# Antibody replacements against dCTP deaminase

The target was dCTP deaminase from Haloferax, possibly just one domain of it: MSHTLEIAPYEITTGSTIRHSTLCEEQTVLEIDAQSVRTSSGDQEFVYPREQLALDLSVGRFEVVS

The starting antibody Fv, numbered sequentially along each chain, was: VH: QVQLQESGPGLVKPSETLSLTCTVSGGSISNPYAEWGWIRQPPGKGLEWIGSIYSNGKAFYNPSLKSRVTISVDTSKNQFSLKMNSMTAADTAVYYCARDQMRPLGKNILVLYDNYDYWGQGTLVTVSS VL: QSALTQPPSVSGAPGQRVAISCTGSSANIGAGFYVHWYQQLPRTAPKLLIYGNSNRASGVPDRFSGSQSGTSASLVITGLQPEDEADYFCQSLDFSLKGAVFGTGTKVTVL

Folding the sequences together gives this model.
Amino acid sequence: MSHTLEIAPYEITTGSTIRHSTLCEEQTVLEIDAQSVRTSSGDQEFVYPREQLALDLSVGRFEVVS
Amino acid sequence: QVQLQESGPGLVKPSETLSLTCTVSGGSISNPYAEWGWIRQPPGKGLEWIGSIYSNGKAFYNPSLKSRVTISVDTSKNQFSLKMNSMTAADTAVYYCARDQMRPLGKNILVLYDNYDYWGQGTLVTVSS
Amino acid sequence: QSALTQPPSVSGAPGQRVAISCTGSSANIGAGFYVHWYQQLPRTAPKLLIYGNSNRASGVPDRFSGSQSGTSASLVITGLQPEDEADYFCQSLDFSLKGAVFGTGTKVTVL
Repeated sequence: MSHTLEIAPYEITTGSTIRHSTLCEEQTVLEIDAQSVRTSSGDQEFVYPREQLALDLSVGRFEVVS
Repeated sequence: QVQLQESGPGLVKPSETLSLTCTVSGGSISNPYAEWGWIRQPPGKGLEWIGSIYSNGKAFYNPSLKSRVTISVDTSKNQFSLKMNSMTAADTAVYYCARDQMRPLGKNILVLYDNYDYWGQGTLVTVSS
Repeated sequence: QSALTQPPSVSGAPGQRVAISCTGSSANIGAGFYVHWYQQLPRTAPKLLIYGNSNRASGVPDRFSGSQSGTSASLVITGLQPEDEADYFCQSLDFSLKGAVFGTGTKVTVL
């Protein structure tokens, strides 16, 4: 689904929380579309290409918190 | 402007360990939105990603090289380093350090592209007796 | 290990159009990863030219353009100029390398 990013065992949707391993800072998923995932931490927004975020989650550059 | 500069020996004997350091100037290695990489280029050939590191010390490696490569960072010196054990003639190459940084889009948006926007000048490392 | 495949060389006269292909697999470009391009002038470091398939880096003239389709990408140079004589490398991510994969490189010769 264009509104979901699935990385076993995770399913990421709007409202999911991920954490960047260096920032140790949680980001809330605002929007998922066919090409990208948009998140925020406070006033800072981030845009991740879907498949690049998927790879980064799989290798531990990011982790799913909730 | 951020500048990167490699330093280390230009000649290494077979079976010995290569040790290179990249010094970052005009910016901070502690930039949390940056990943610092090592890439090499054998003479007349293409580029090969060796690995990369964040300022918190978390490193990622090309699996084909991982068993003999260690990347480290020293934020107090604004430097990161490459150590490669068991060097052979096949490891002769120009070694580059480089920065992968999220790119701004508008005022409060950062975009991840996973590319290298600044490179050091490169240092030739020759493996020979 | 695996590299993105590029033609070893292409050539054109000043003012002409040249195109450089970058061919990958389902483990890299075909998985949906972005393609980036670097220009490497003689005896210098690579310089970022195109990122995110088609975005020009700062200061890059609009005669350089990039595109991606399926498992492949292309860099096009129109209005070829003598200073464009360089090596060009594509780059993406690769699931097997768990990181960056680079192309084999293409030398552009201006006739």

Every structure and binding effect here was computed rather than measured, so however reasonable it sounds, it remains a prediction.

## Step 1: VH Y113P and VL L93W

Let's begin with VH Y113P in CDR-H3 and VL L93W in CDR-L3, which together left the prediction about level with the starting design. The backbone of Y113 had hydrogen-bonded to Q52, on the target's helix, whereas proline, which lacks a backbone NH, made no lasting contact. The tryptophan still reached target Q52 but gave up the leucine's contact with L55. Elsewhere, gains at target T22 and G60 came with losses along the strand from F46 to Y48, perhaps an even trade. Neither replacement was kept.

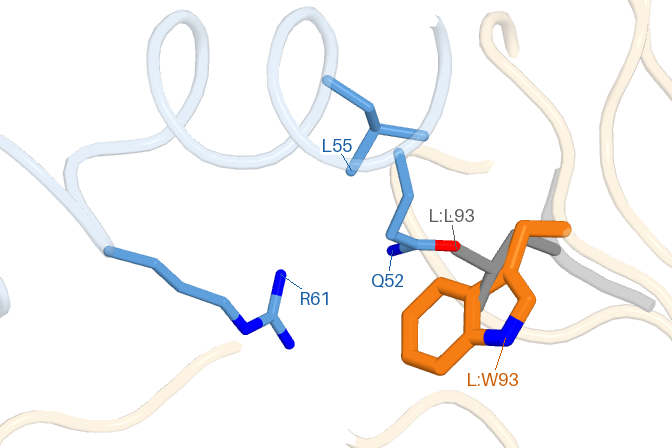
VL L93W near target Q52, L55 and R61, with the old side chain in gray, the new one in orange and the target's residues in blue. The close-ups each come from a single predicted structure, whose polar contacts are dashed; the discussion ignores those that don't recur across predictions.

## Step 2: VH N108S and VH D114E

With VH N108S and VH D114E, both in CDR-H3, the modelled interface was essentially unchanged. Serine preserved the hydrogen bonds to target Q44 and E45, which makes sense, since the asparagine had made them through its backbone. The longer glutamate kept the aspartate's hydrogen bond to target Q52 and also rested against that residue, but its negative charge still lay near target D56. The starting design stayed in place.

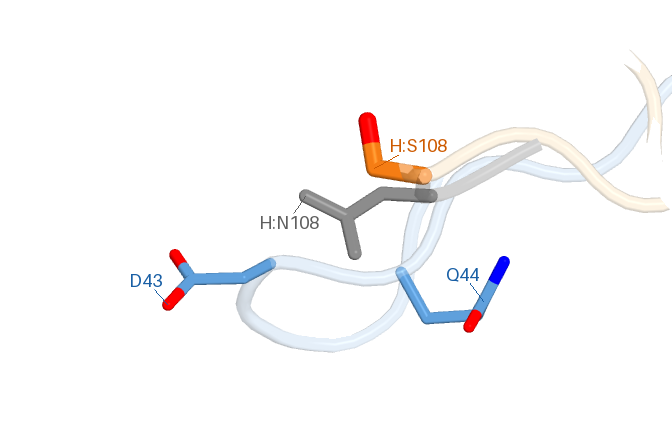
VH N108S beside target D43 and Q44.

## Step 3: VL K98I

VL K98I, in CDR-L3, made no real difference to predicted binding. Lysine had leaned on target V59, and isoleucine did the same. Remember that much of a lysine is hydrocarbon, so it may already have offered what that valine needed. The lysine remained.

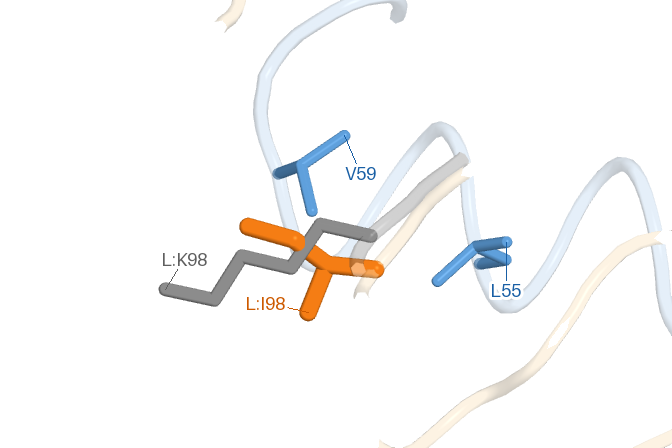
VL K98I with target L55 and V59.

## Step 4: VH F60I

VH F60I, in CDR-H2, came out far behind in the prediction. The phenylalanine had lain across target V59, G60 and R61, where the helix gives way to a loop. Isoleucine reached V59 and R61 but missed G60, and VH V111 slipped off target V47. Those are modest losses for so large a drop. A likely reading is that a flat ring covered the glycine and arginine better than a branched side chain could. The replacement was dropped.

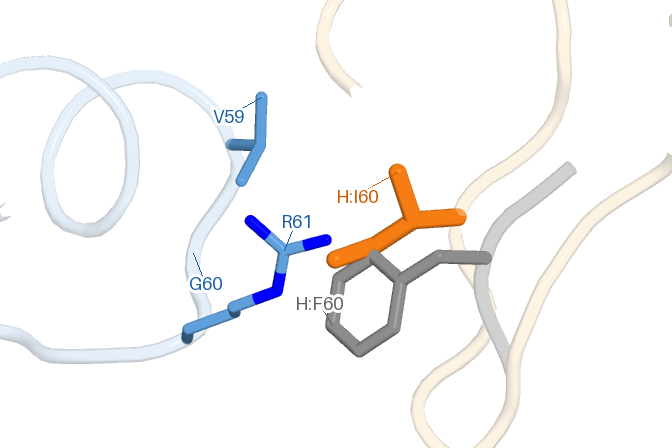
VH F60I against target V59, G60 and R61.

## Step 5: VL G32N

After VL G32N, in CDR-L1, the prediction stood roughly where it had. The glycine had only grazed target E51, and asparagine found no steady partner, suggesting a position at the fringe of the interface. Notice that VH V111 again left target V47, and VH Y113 lost its bond to target Q52, without evident cost. Glycine stayed.

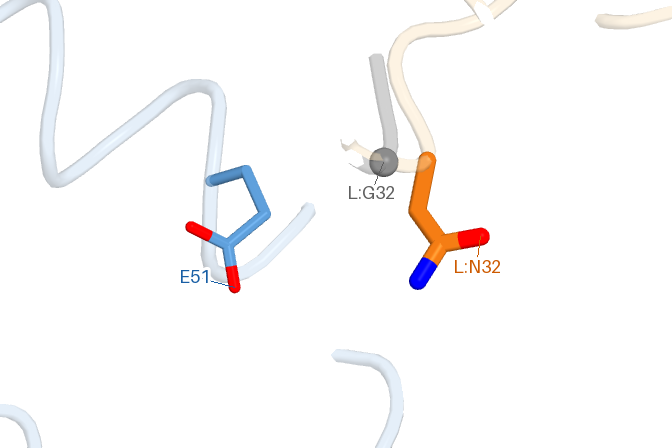
VL G32N near target E51.

## Step 6: VH I109T

VH I109T, in CDR-H3, neither improved nor worsened the modelled interface appreciably. Isoleucine had brushed target Q44, E45 and V47, while the smaller, polar threonine settled against E45. Its neighbors, VH N108 and L110, held the target's strand through their backbones, so this side chain probably had little to add. It was not carried forward.

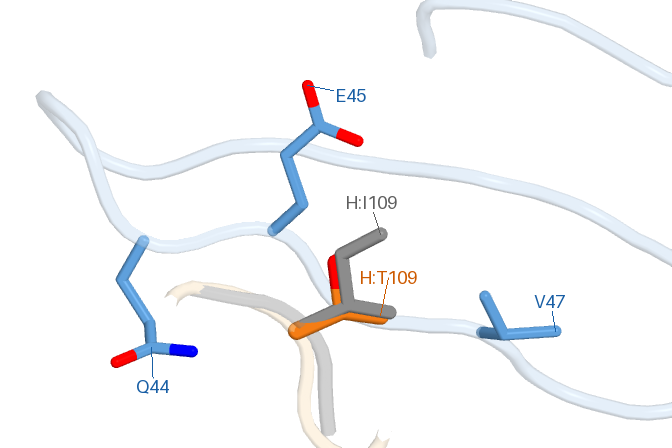
VH I109T alongside target Q44, E45 and V47.

## Step 7: VH D114E

VH D114E, this time alone, was predicted to strengthen binding. The aspartate's hydrogen bond to target Q52 gave way to packing by the glutamate, and the like charge of target D56 was still close. Around it, CDR-H3 adjusted: VH L105 met target V47, VH Y113 met target P49, and the backbone bond to Q52 passed from VH Y113 to L112.

The extra methylene may have let the loop sit more snugly. Why was there no gain in step 2? Perhaps N108S offset it, though that replacement was never tried alone. The design carrying E114 became the best design so far.

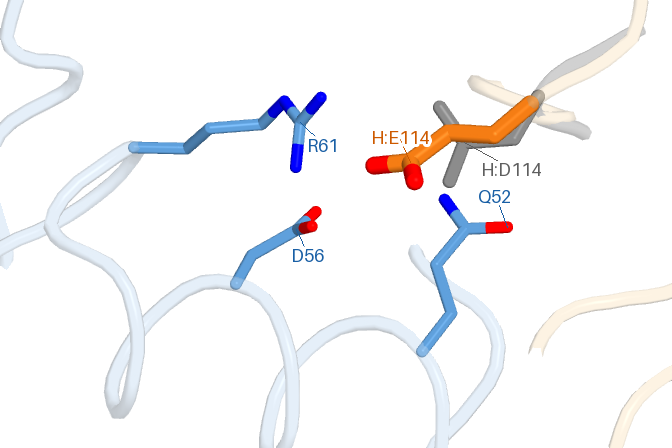
VH D114E with target Q52, D56 and R61.

## Step 8: VH F60Y and VL F33N

The modelled interface deteriorated sharply with VH F60Y and the CDR-L1 replacement VL F33N. Tyrosine held on to target R61 but lost V59 and G60. On the helix, VL F33 had covered target E51, Q52 and L55, whereas asparagine only skimmed E51 and Q52. CDR-H3 also lost some of its hold on target V47 and Q52. Both replacements made a nonpolar side chain more polar, a plausible cause, but their effects cannot be separated. Both phenylalanines stayed.

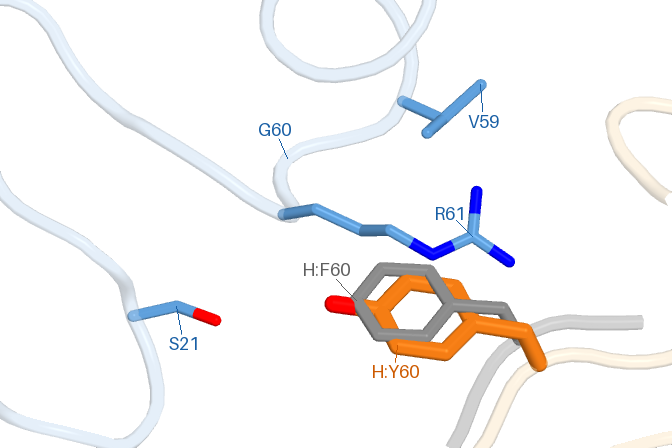
VH F60Y with target S21, V59, G60 and R61.

## Step 9: VH Y33F and VH E35S

Next came VH Y33F and VH E35S in CDR-H1, and the pair fell behind the best design so far in the prediction. Phenylalanine kept the tyrosine's contact with target L23 and added F46. Serine, short and uncharged, could not maintain the glutamate's salt bridge to target R61. That bridge is the natural suspect, although neither replacement was isolated, and CDR-H3 contacts with target V47 and P49 also disappeared. The pair was discarded.

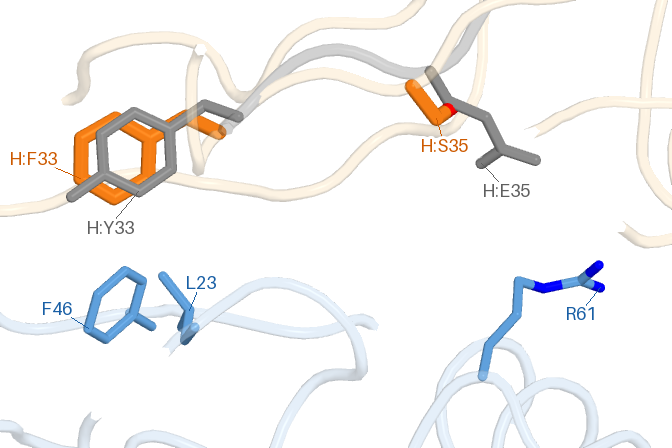
VH Y33F and VH E35S with target L23, F46 and R61.

## Step 10: VH I109V

Back in CDR-H3, VH I109V left predicted binding much the same. Like threonine earlier, valine exchanged the isoleucine's glancing contacts for packing against target E45. Threonine and valine are similar in shape but differ in polarity, so polarity seemed to matter little here. Isoleucine was retained.

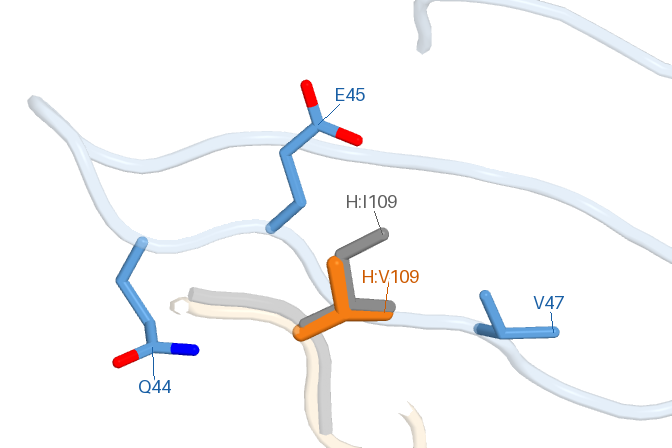
VH I109V alongside target Q44, E45 and V47.

## Step 11: VH K58Q

VH K58Q, in CDR-H2, finished about even in the prediction. In the best design so far, the lysine only lightly touched target S21 and G60. Glutamine hydrogen-bonded to S21 and to the backbone of G60. Why no gain? The contacts don't say, though polar groups must give up bonds to water to form new ones, often for little net benefit. Lysine stayed.

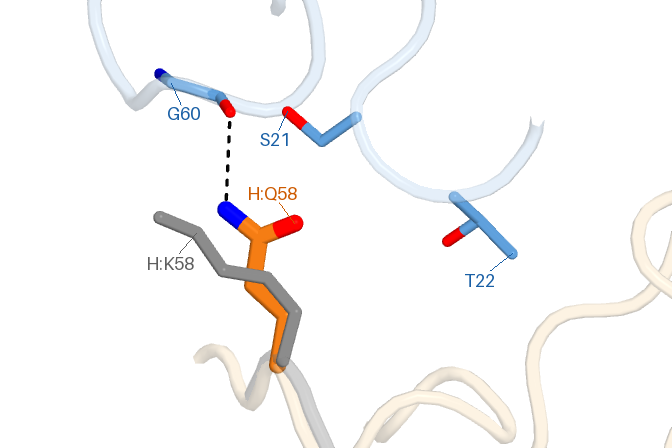
VH K58Q near target S21, T22 and G60.

## Step 12: VH Y54D and VL F95Y

With VH Y54D in CDR-H2 and VL F95Y in CDR-L3, the modelled interface improved. VH Y54 had rested on target H20 and T22. The much smaller aspartate let go of H20, kept T22 and hydrogen-bonded to S21, while VH P32 gained packing and a backbone hydrogen bond at T22. In VL, the tyrosine retained the phenylalanine's contact with target L55, and its hydroxyl offered a hydrogen bond to E51.

Either replacement, or both, could have been responsible. VH F60 also lost target G60, so that contact alone probably did not explain step 4. Both replacements joined E114 in the best design so far.

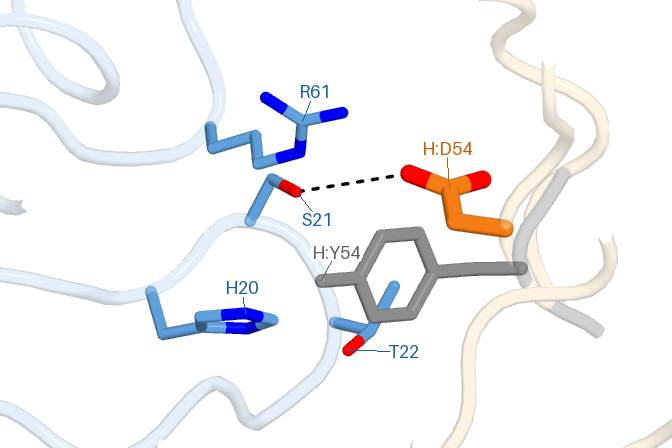
VH Y54D with target H20, S21, T22 and R61.

## Step 13: VH P32T

VH P32T, in CDR-H1, was predicted to weaken binding. Proline had packed against target T22 and L23, with a backbone hydrogen bond to T22, and threonine retained only L23. Because proline's ring restricts the backbone, it may have been holding the loop in a favorable shape as well as supplying a nonpolar surface. It was left in place.

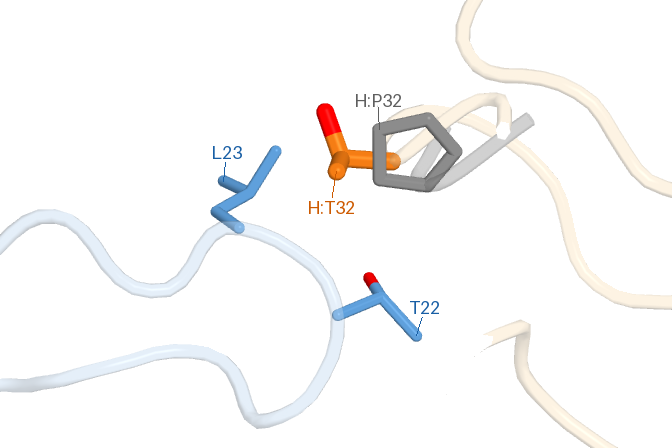
VH P32T against target T22 and L23.

## Step 14: VH D54T

Predicted binding held about steady with VH D54T. Threonine stayed against target T22 but lost the aspartate's hydrogen bond to S21. VH P32 also left T22, and VL Y95 lost its bond to target E51, while VH Y33 and F60 regained target F46 and G60.

So the bonds gained in step 12 did not look indispensable, and a small side chain at VH 54 may have mattered more than its charge. Likewise, losing T22 seems an incomplete explanation for step 13. Aspartate was retained.

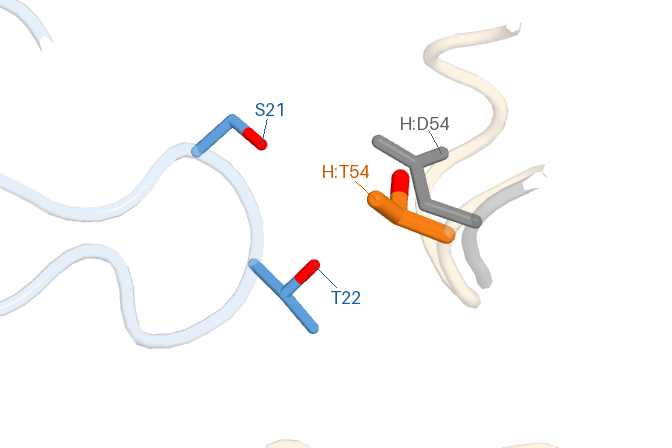
VH D54T beside target S21 and T22.

## Step 15: VH Y113V and VL K98F

The combination of VH Y113V and VL K98F was predicted to weaken binding greatly. VH Y113 had lain against target P49, a familiar pairing of aromatic ring and proline, whereas valine merely grazed Q52. Phenylalanine touched target V59 just as lysine had. Over in CDR-H2, hydrogen bonds from VH D54 to target S21 and from VH K58 to the backbone of target G60 were lost.

Both positions had tolerated other replacements in the starting design. Perhaps Y113 mattered more once it reached P49, or the bulky phenylalanine shifted the fit, but the contacts cannot settle it. Neither was kept.

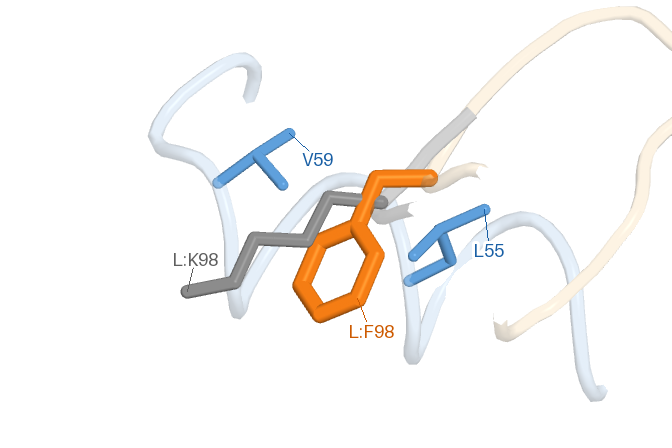
VL K98F with target L55 and V59.

## The final design

The best design overall came from step 12 and carried VH Y54D, VH D114E and VL F95Y. It came out far ahead of the start in the prediction, with a confidently modelled interface.

Its sequence was: VH: QVQLQESGPGLVKPSETLSLTCTVSGGSISNPYAEWGWIRQPPGKGLEWIGSIDSNGKAFYNPSLKSRVTISVDTSKNQFSLKMNSMTAADTAVYYCARDQMRPLGKNILVLYENYDYWGQGTLVTVSS VL: QSALTQPPSVSGAPGQRVAISCTGSSANIGAGFYVHWYQQLPRTAPKLLIYGNSNRASGVPDRFSGSQSGTSASLVITGLQPEDEADYFCQSLDYSLKGAVFGTGTKVTVL

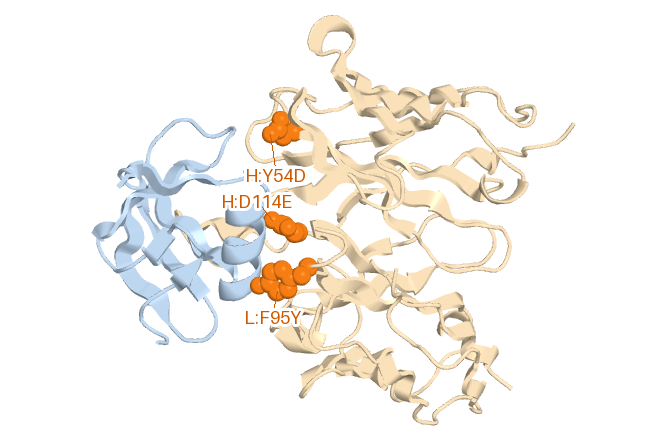
The whole final complex, with the target in pale blue, the binder in pale orange and the side chains that differ from the start as orange spheres.

## What this target wanted from a binder

The predictions favored a CDR-H3 that paired with the target's strand at Q44 to V47 through the backbones of VH N108, L110 and L112, with nonpolar side chains covering target F46 to Y48. Glutamate was preferred to aspartate at VH 114, against target Q52.

The clearest side-chain preferences were phenylalanine at VH 60, over target V59 and R61, and proline at VH 32, by target T22 and L23. Evidence from paired replacements also supported an acid at VH 35 facing target R61, a small polar residue at VH 54, and aromatic rings on the target's helix, phenylalanine at VL 33 and tyrosine at VL 95.

The models argued against replacing VH F60 or P32, and more tentatively against removing the salt bridge, shrinking VL F33, or combining a smaller VH 113 with an aromatic VL 98. Modest replacements at VH 58, VH 109 and VL 32 were tolerated but brought no predicted gain, even when they added hydrogen bonds.